Our starting design is a 68-residue minibinder that rests its second and third helices against an acyl carrier protein from Eubacteriales.

Target sequence: MVLTTIQKMIASQLGIGNPAVITPETSLLDDLEADSLDAVEIIMAIEDEFGLEIPDEMAESLRTVGEIVEYVEEHKTA

Starting design: SERERFLRELERAVPRFLAAPASRETERRLRRFFKRMVEEYPPFEPILLRVYRPLLRALYEARRAAAQ

Modelled complex:
Amino acid sequence: MVLTTIQKMIASQLGIGNPAVITPETSLLDDLEADSLDAVEIIMAIEDEFGLEIPDEMAESLRTVGEIVEYVEEHKTA
Amino acid sequence: SERERFLRELERAVPRFLAAPASRETERRLRRFFKRMVEEYPPFEPILLRVYRPLLRALYEARRAAAQ
């Protein structure tokens, strides 16, 4: 599942013990202790995991986990 | 001016990171540099992130290639 994978990746990057606390409404910058550099690193890890490219303008606009998941679902190959 | 200092610091730093060994130490130095720049030059954060991303990607790819 894309959501489950992204939850684990974010938790790993930020040192969060339980990925399940990360919900689609969670904002990386506002709700977690991620700085803007952490957000860049998380987006890049997601690109590598799902084999896709996220344009800079899109990456800047994806603020919540749910938005990231939706983008990945929409653009990954089956 | 502040813009001129910002651009000068960034222009000096980028080639050094591109020339540096693709190591975790270089990655830490890159992150530390950009974190300082965001703190020192807050209005230029969007530009800083757009520079940080391709530099970090280049380091990741170089590190992956070295592992081959």

Every structure and outcome here is a computed prediction, untested by experiment.

Binder residues F34, L49, Y52, L56 and Y60 cover a hydrophobic strip formed by target L37, V40 and M44. Around it, the binder's R31, K35, R50, R53, R57 and R64 form salt bridges with the target's acidic side chains. Each mutation is made in the best binder so far, called the parent.

## Design 1: F6M

Q: Does F6M retain, exceed or fall short of the parent's predicted binding?

A: It retains it. Neither side chain at this first-helix position touches the target steadily. Elsewhere, target L37 loses contact with binder F34 and gains binder L49. The parent stays.

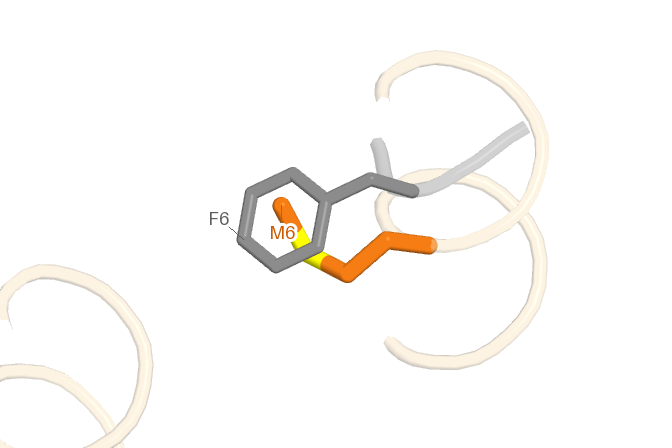
F6M, with the old side chain gray and the new orange; target residues, blue when shown, are too distant to draw. Dashes in these pictures mark polar contacts in a single prediction; the description keeps to bonds found in a majority of the models.

## Design 2: L49Y and L56F

Q: With L49Y and L56F, would the modelled complex be more or less stable?

A: Far less stable, so both leucines stay. On the third helix, L49 lies against target S36 and V40, and L56 against target E41 and M44. The mutant has no reliable placement. Aromatic rings may be too bulky here, though neither mutation is tested alone.

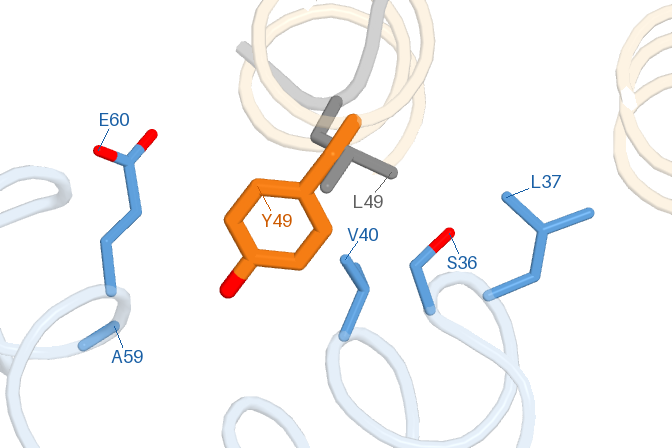
L49Y beside target S36, L37, V40, A59 and E60.

## Design 3: R64H

Q: After R64H, does the binder hold the target more or less avidly?

A: Apparently neither; predicted binding looks unchanged. Histidine gives up arginine's salt bridge to target D48, suggesting that this pairing at the end of the third helix contributes little. We keep the parent.

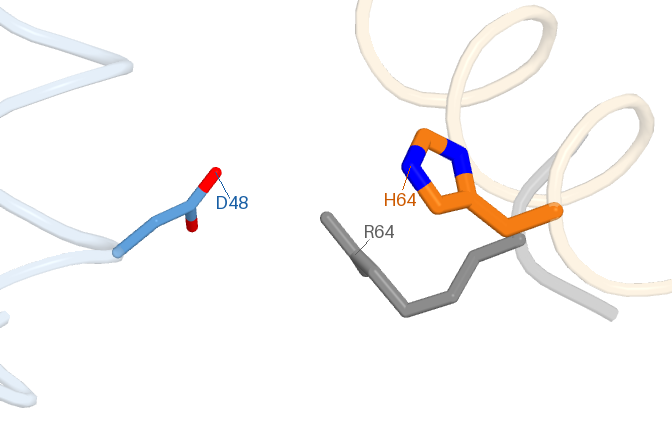
R64H beside target D48.

## Design 4: Y60V

Q: Is it true that Y60V leaves binding unaffected?

A: No, predicted binding rises. The third-helix tyrosine rests on target M44, whereas the smaller valine makes no lasting contact, so the contacts do not explain the gain. This design becomes the parent.

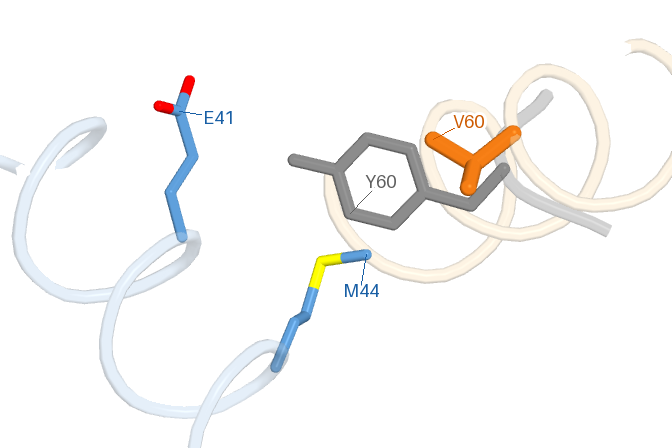
Y60V beside target E41 and M44.

## Design 5: Y52L

Q: Does the Y52L design bind less well than the parent?

A: Yes, far less well in the prediction. On the third helix, Y52 covers target L37 and V40 while hydrogen bonding to target E41. With leucine, no dependable binding arrangement emerges, probably because it lacks both the broad ring and the hydroxyl. Tyrosine stays.

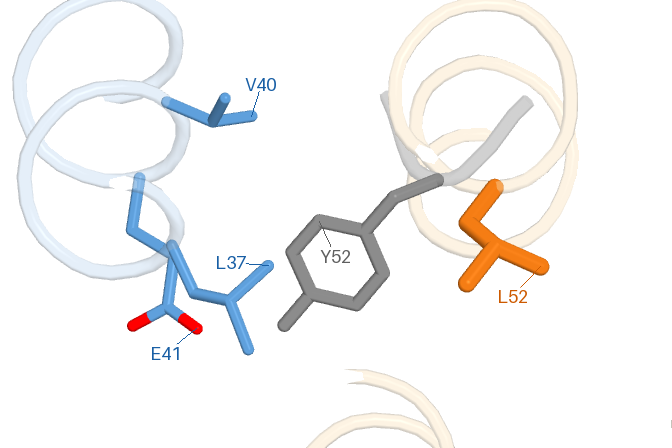
Y52L laid onto the parent's pose, with target L37, V40 and E41.

## Design 6: R31H and K35N

Q: With R31H and K35N, does predicted binding match, exceed or fall short of the parent's?

A: It falls far short. On the second helix, R31 pairs with target D35, D38 and E41, and K35 with target D35. The mutant sits differently, its H31 grazing target D56 and its N35 grazing target D56 and E60. Losing positive charge plausibly releases this helix from the acidic cluster. Neither mutation is kept.

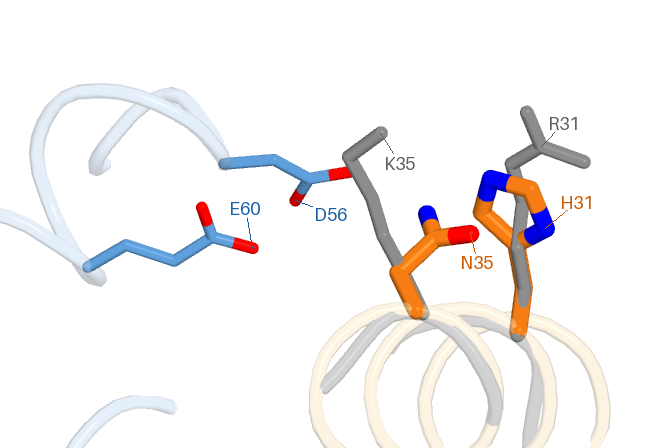
R31H and K35N near target D56 and E60, with the parent laid onto the mutant's pose.

## Design 7: R12G and R29E

Q: If R12G and R29E go in, is the complex more or less stable?

A: About equally stable, as modelled. These positions, on the first and second helices, have no steady target contact before or after. Positive charge apparently matters little there. The parent is unchanged.

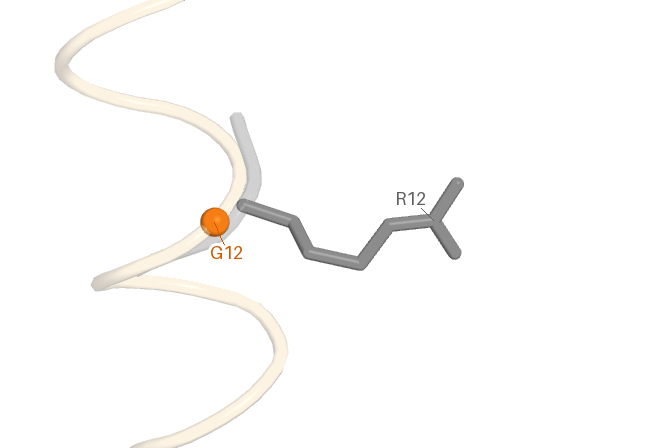
R12G, with no target residue close enough to draw.

## Design 8: A22P

Q: After A22P, is binding tighter or looser?

A: Neither, by the prediction. Proline restricts the backbone, but this loop seems to tolerate it, and neither residue engages the target steadily. Alanine stays.

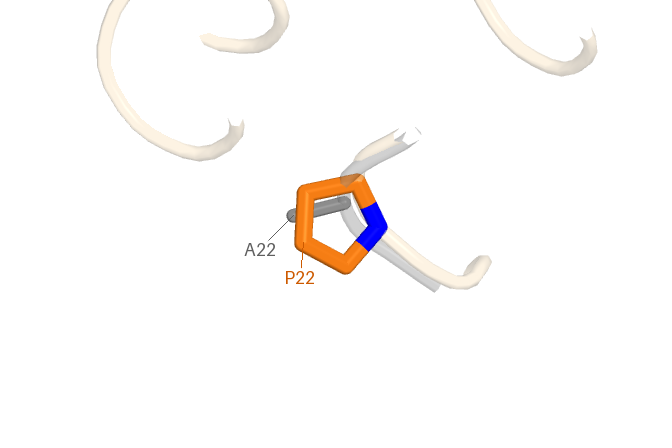
A22P, with the target too distant to appear.

## Design 9: R31Y

Q: Would R31Y leave binding unaffected?

A: No, predicted binding drops sharply. Arginine lies against target L37 and bridges target D35, D38 and E41; with tyrosine, the binder finds no convincing seat. A neutral ring presumably cannot satisfy those clustered acids, even with binder K35 still present. We keep R31.

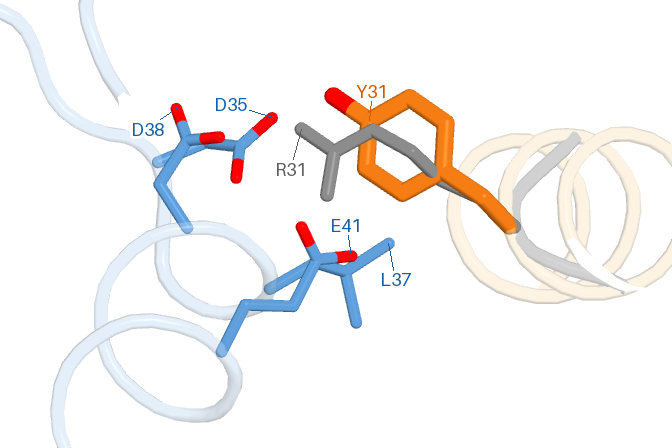
R31Y laid onto the parent's pose, with target D35, L37, D38 and E41.

## Design 10: R50N

Q: Does the R50N design bind less well than the parent?

A: Yes, it is predicted to bind less well. This third-helix arginine forms a salt bridge with target E60, while the short, neutral asparagine only brushes target D56 and E60. Binder L49 also loses target V40, and binder R53 loses target M44, suggesting wider loosening. R50 stays.

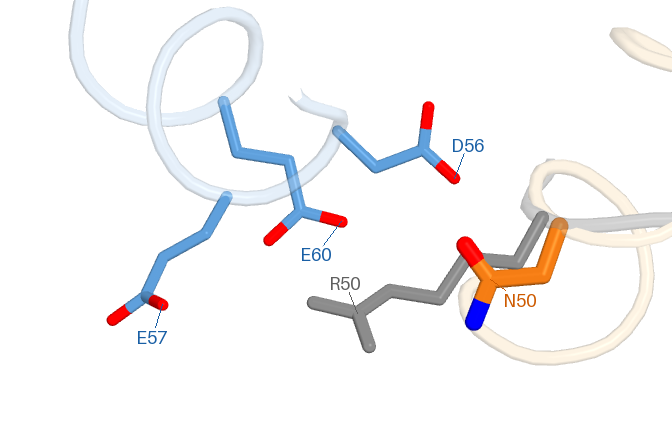
R50N beside target D56, E57 and E60.

## Design 11: F6M and E61D

Q: Does F6M with E61D retain, exceed or fall short of the parent's computed binding?

A: It exceeds it, and both mutations carry forward. Neither position contacts the target steadily, before or after. Packing shifts elsewhere: binder R31 gains target E41 and binder V60 gains target M44, while binder F34, R53 and L56 lose target L37, M44 and E41, respectively. F6M alone is neutral in an earlier parent, but third-helix E61D is untested alone, so credit goes to the pair.

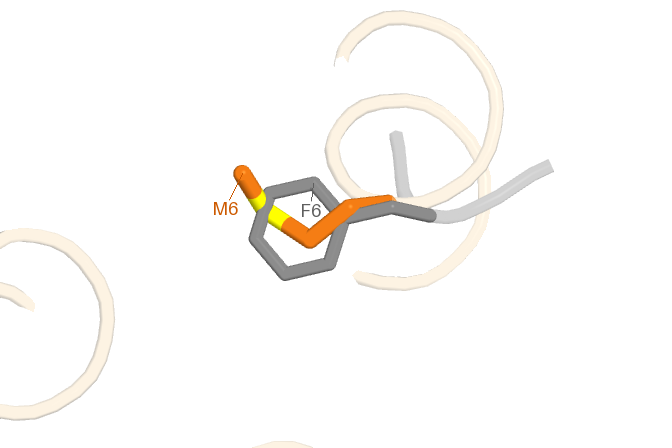
F6M, with no target residue near enough to show.

## Design 12: R50N and Y52M

Q: Would R50N and Y52M make the modelled complex more or less stable?

A: Far less stable, and the parent stands. Binder R50 engages target D56 and E60, and binder Y52 spans target L37, V40 and E41. The mutant cannot be placed reliably. R50N is already unfavorable alone, and methionine probably adds to the loss by removing tyrosine's ring and hydrogen bond.

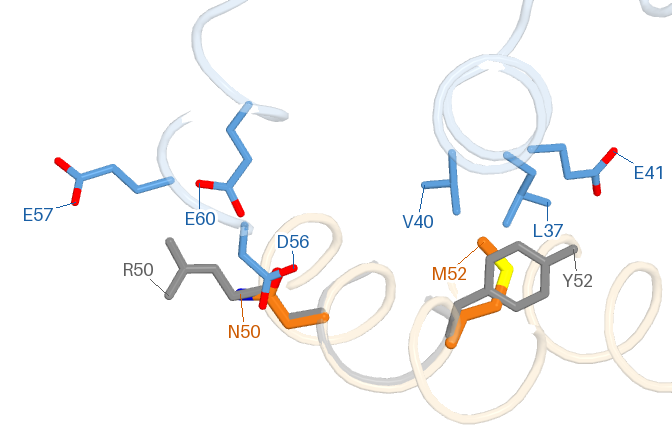
Y52M and R50N laid onto the parent's pose, with target L37, V40, E41, D56, E57 and E60.

## Design 13: P46V and P54A

Q: After P46V and P54A, does the binder hold on more or less avidly?

A: More avidly, the prediction suggests, making this the new parent. Neither proline touches the target steadily; V46 just grazes target E60, and A54 makes no lasting contact. Proline lacks the backbone NH used in helical hydrogen bonds, so the pair of replacements may steady the third helix.

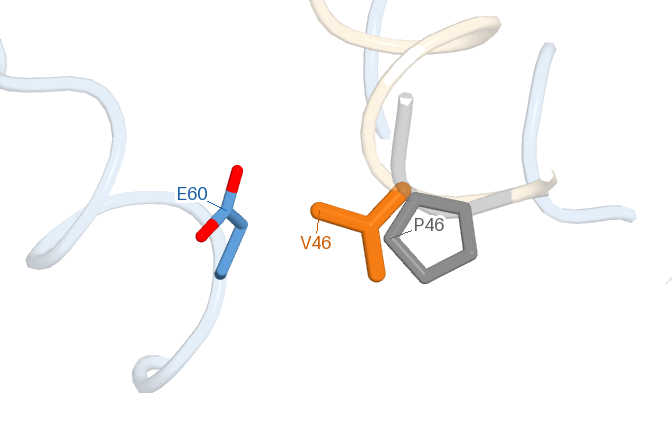
P46V beside target E60.

## Design 14: F34Y and Y52R

Q: Is it true that F34Y and Y52R leave binding unaffected?

A: No, computed binding falls steeply, and both are discarded. Second-helix F34 only skims target L37 in the parent, while Y52 covers target L37 and V40 and bonds to target E41. No trustworthy placement survives. Arginine might pair with that glutamate but probably suits the hydrophobic strip poorly; F34Y may also contribute.

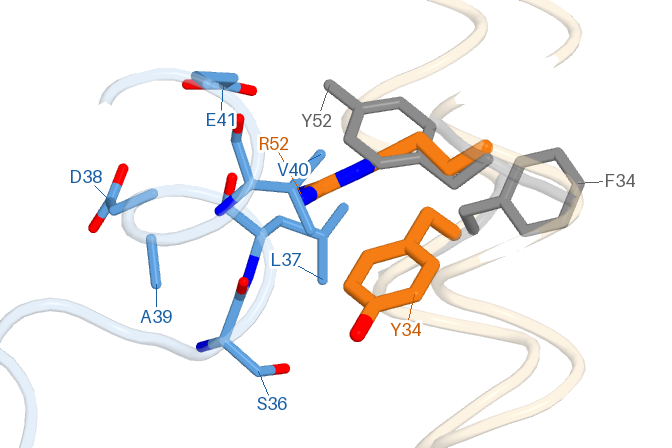
Y52R and F34Y laid onto the parent's pose, with target S36 through E41.

## Design 15: K35A and P42A

Q: Does the design with K35A and P42A bind less well than the parent?

A: No, about as well, as predicted. Binder A35 loses lysine's salt bridge to target D35 and merely brushes target L37, while loop position 42 remains without steady contact. Binder R57 gains a hydrogen bond to the backbone of target M44. The lysine looks dispensable, though compensation is possible. The parent stays.

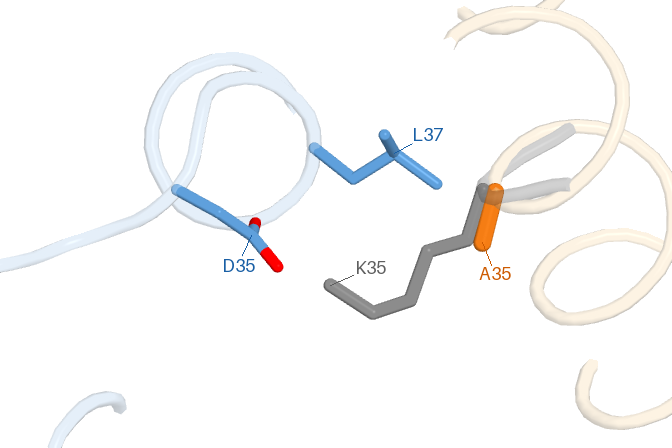
K35A beside target D35 and L37.

## Design 16: R53Y

Q: Does R53Y retain, exceed or fall short of the parent's predicted binding?

A: It falls short. Midway along the third helix, R53 touches target V40, bridges target E47 and D56, and hydrogen bonds to the backbone of target I54. Tyrosine lies against target V40, M44 and E47 and hydrogen bonds to that glutamate, but the added packing apparently cannot replace the charged network. We keep arginine.

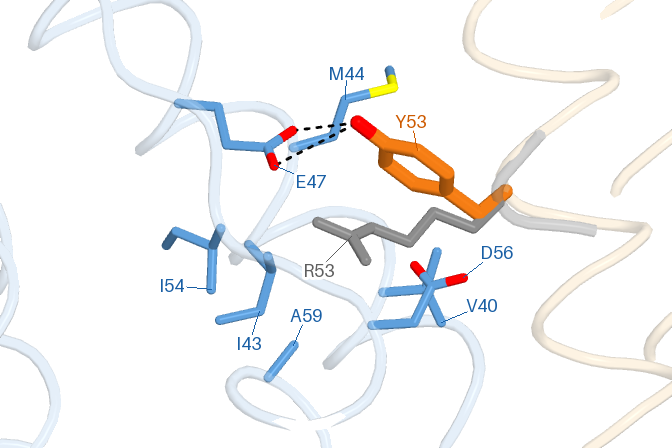
R53Y among target V40, I43, M44, E47, I54, D56 and A59.

## Design 17: R50N and R57N

Q: If R50N and R57N go in, is the modelled complex more or less stable?

A: Far less stable, so both arginines stay. R50 pairs with target E60, while third-helix R57 lies across target M44 and pairs with target E47 and D48. Neither asparagine holds a steady contact, and the binder changes position. These charges probably help orient the helix, although R57N is not tested alone.

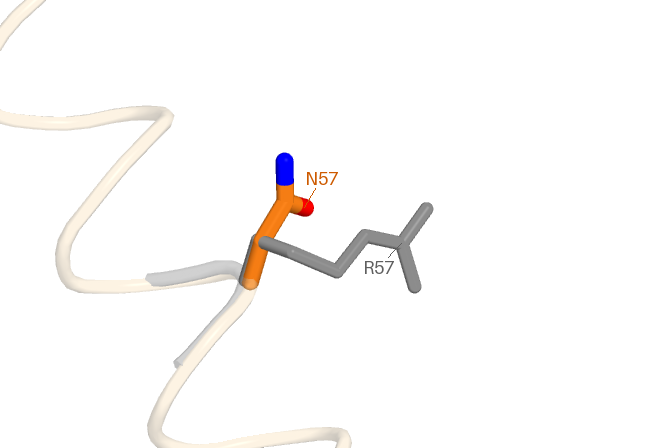
R57N with the parent laid onto the mutant's pose and no target residue close enough to draw.

## What the target wants

The best design is Design 13, which carries F6M, P46V, P54A, Y60V and E61D and is predicted to bind far better than the start.

Final design: SERERMLRELERAVPRFLAAPASRETERRLRRFFKRMVEEYPPFEVILLRVYRALLRALVDARRAAAQ

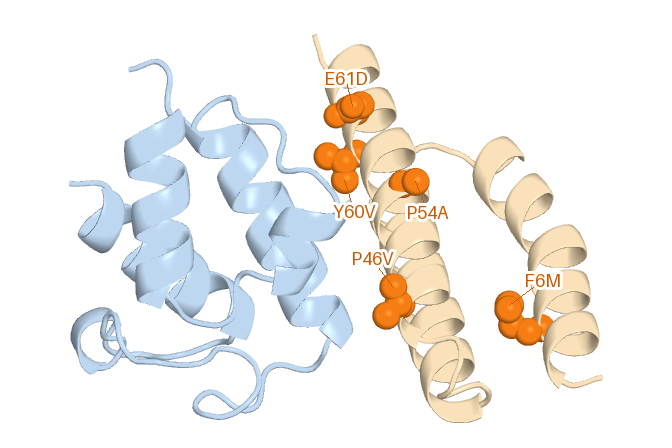
The final complex, with the target pale blue, the binder pale orange and the mutated side chains as orange spheres.

The predictions favor a hydrophobic center bordered by arginines. Binder L49, Y52, L56 and V60 cover target L37, V40 and M44, with the tyrosine also bonding to target E41. Binder R31, R50 and R53, and probably R57, supply long, positive side chains for the surrounding acids; K35 and R64 seem less important.

The computed gains come from outside these central contacts: a smaller side chain at binder position 60, F6M with E61D, and the joint replacement of two third-helix prolines. The predictions disfavor neutralizing the key arginines, replacing Y52, or putting aromatic rings at both 49 and 56.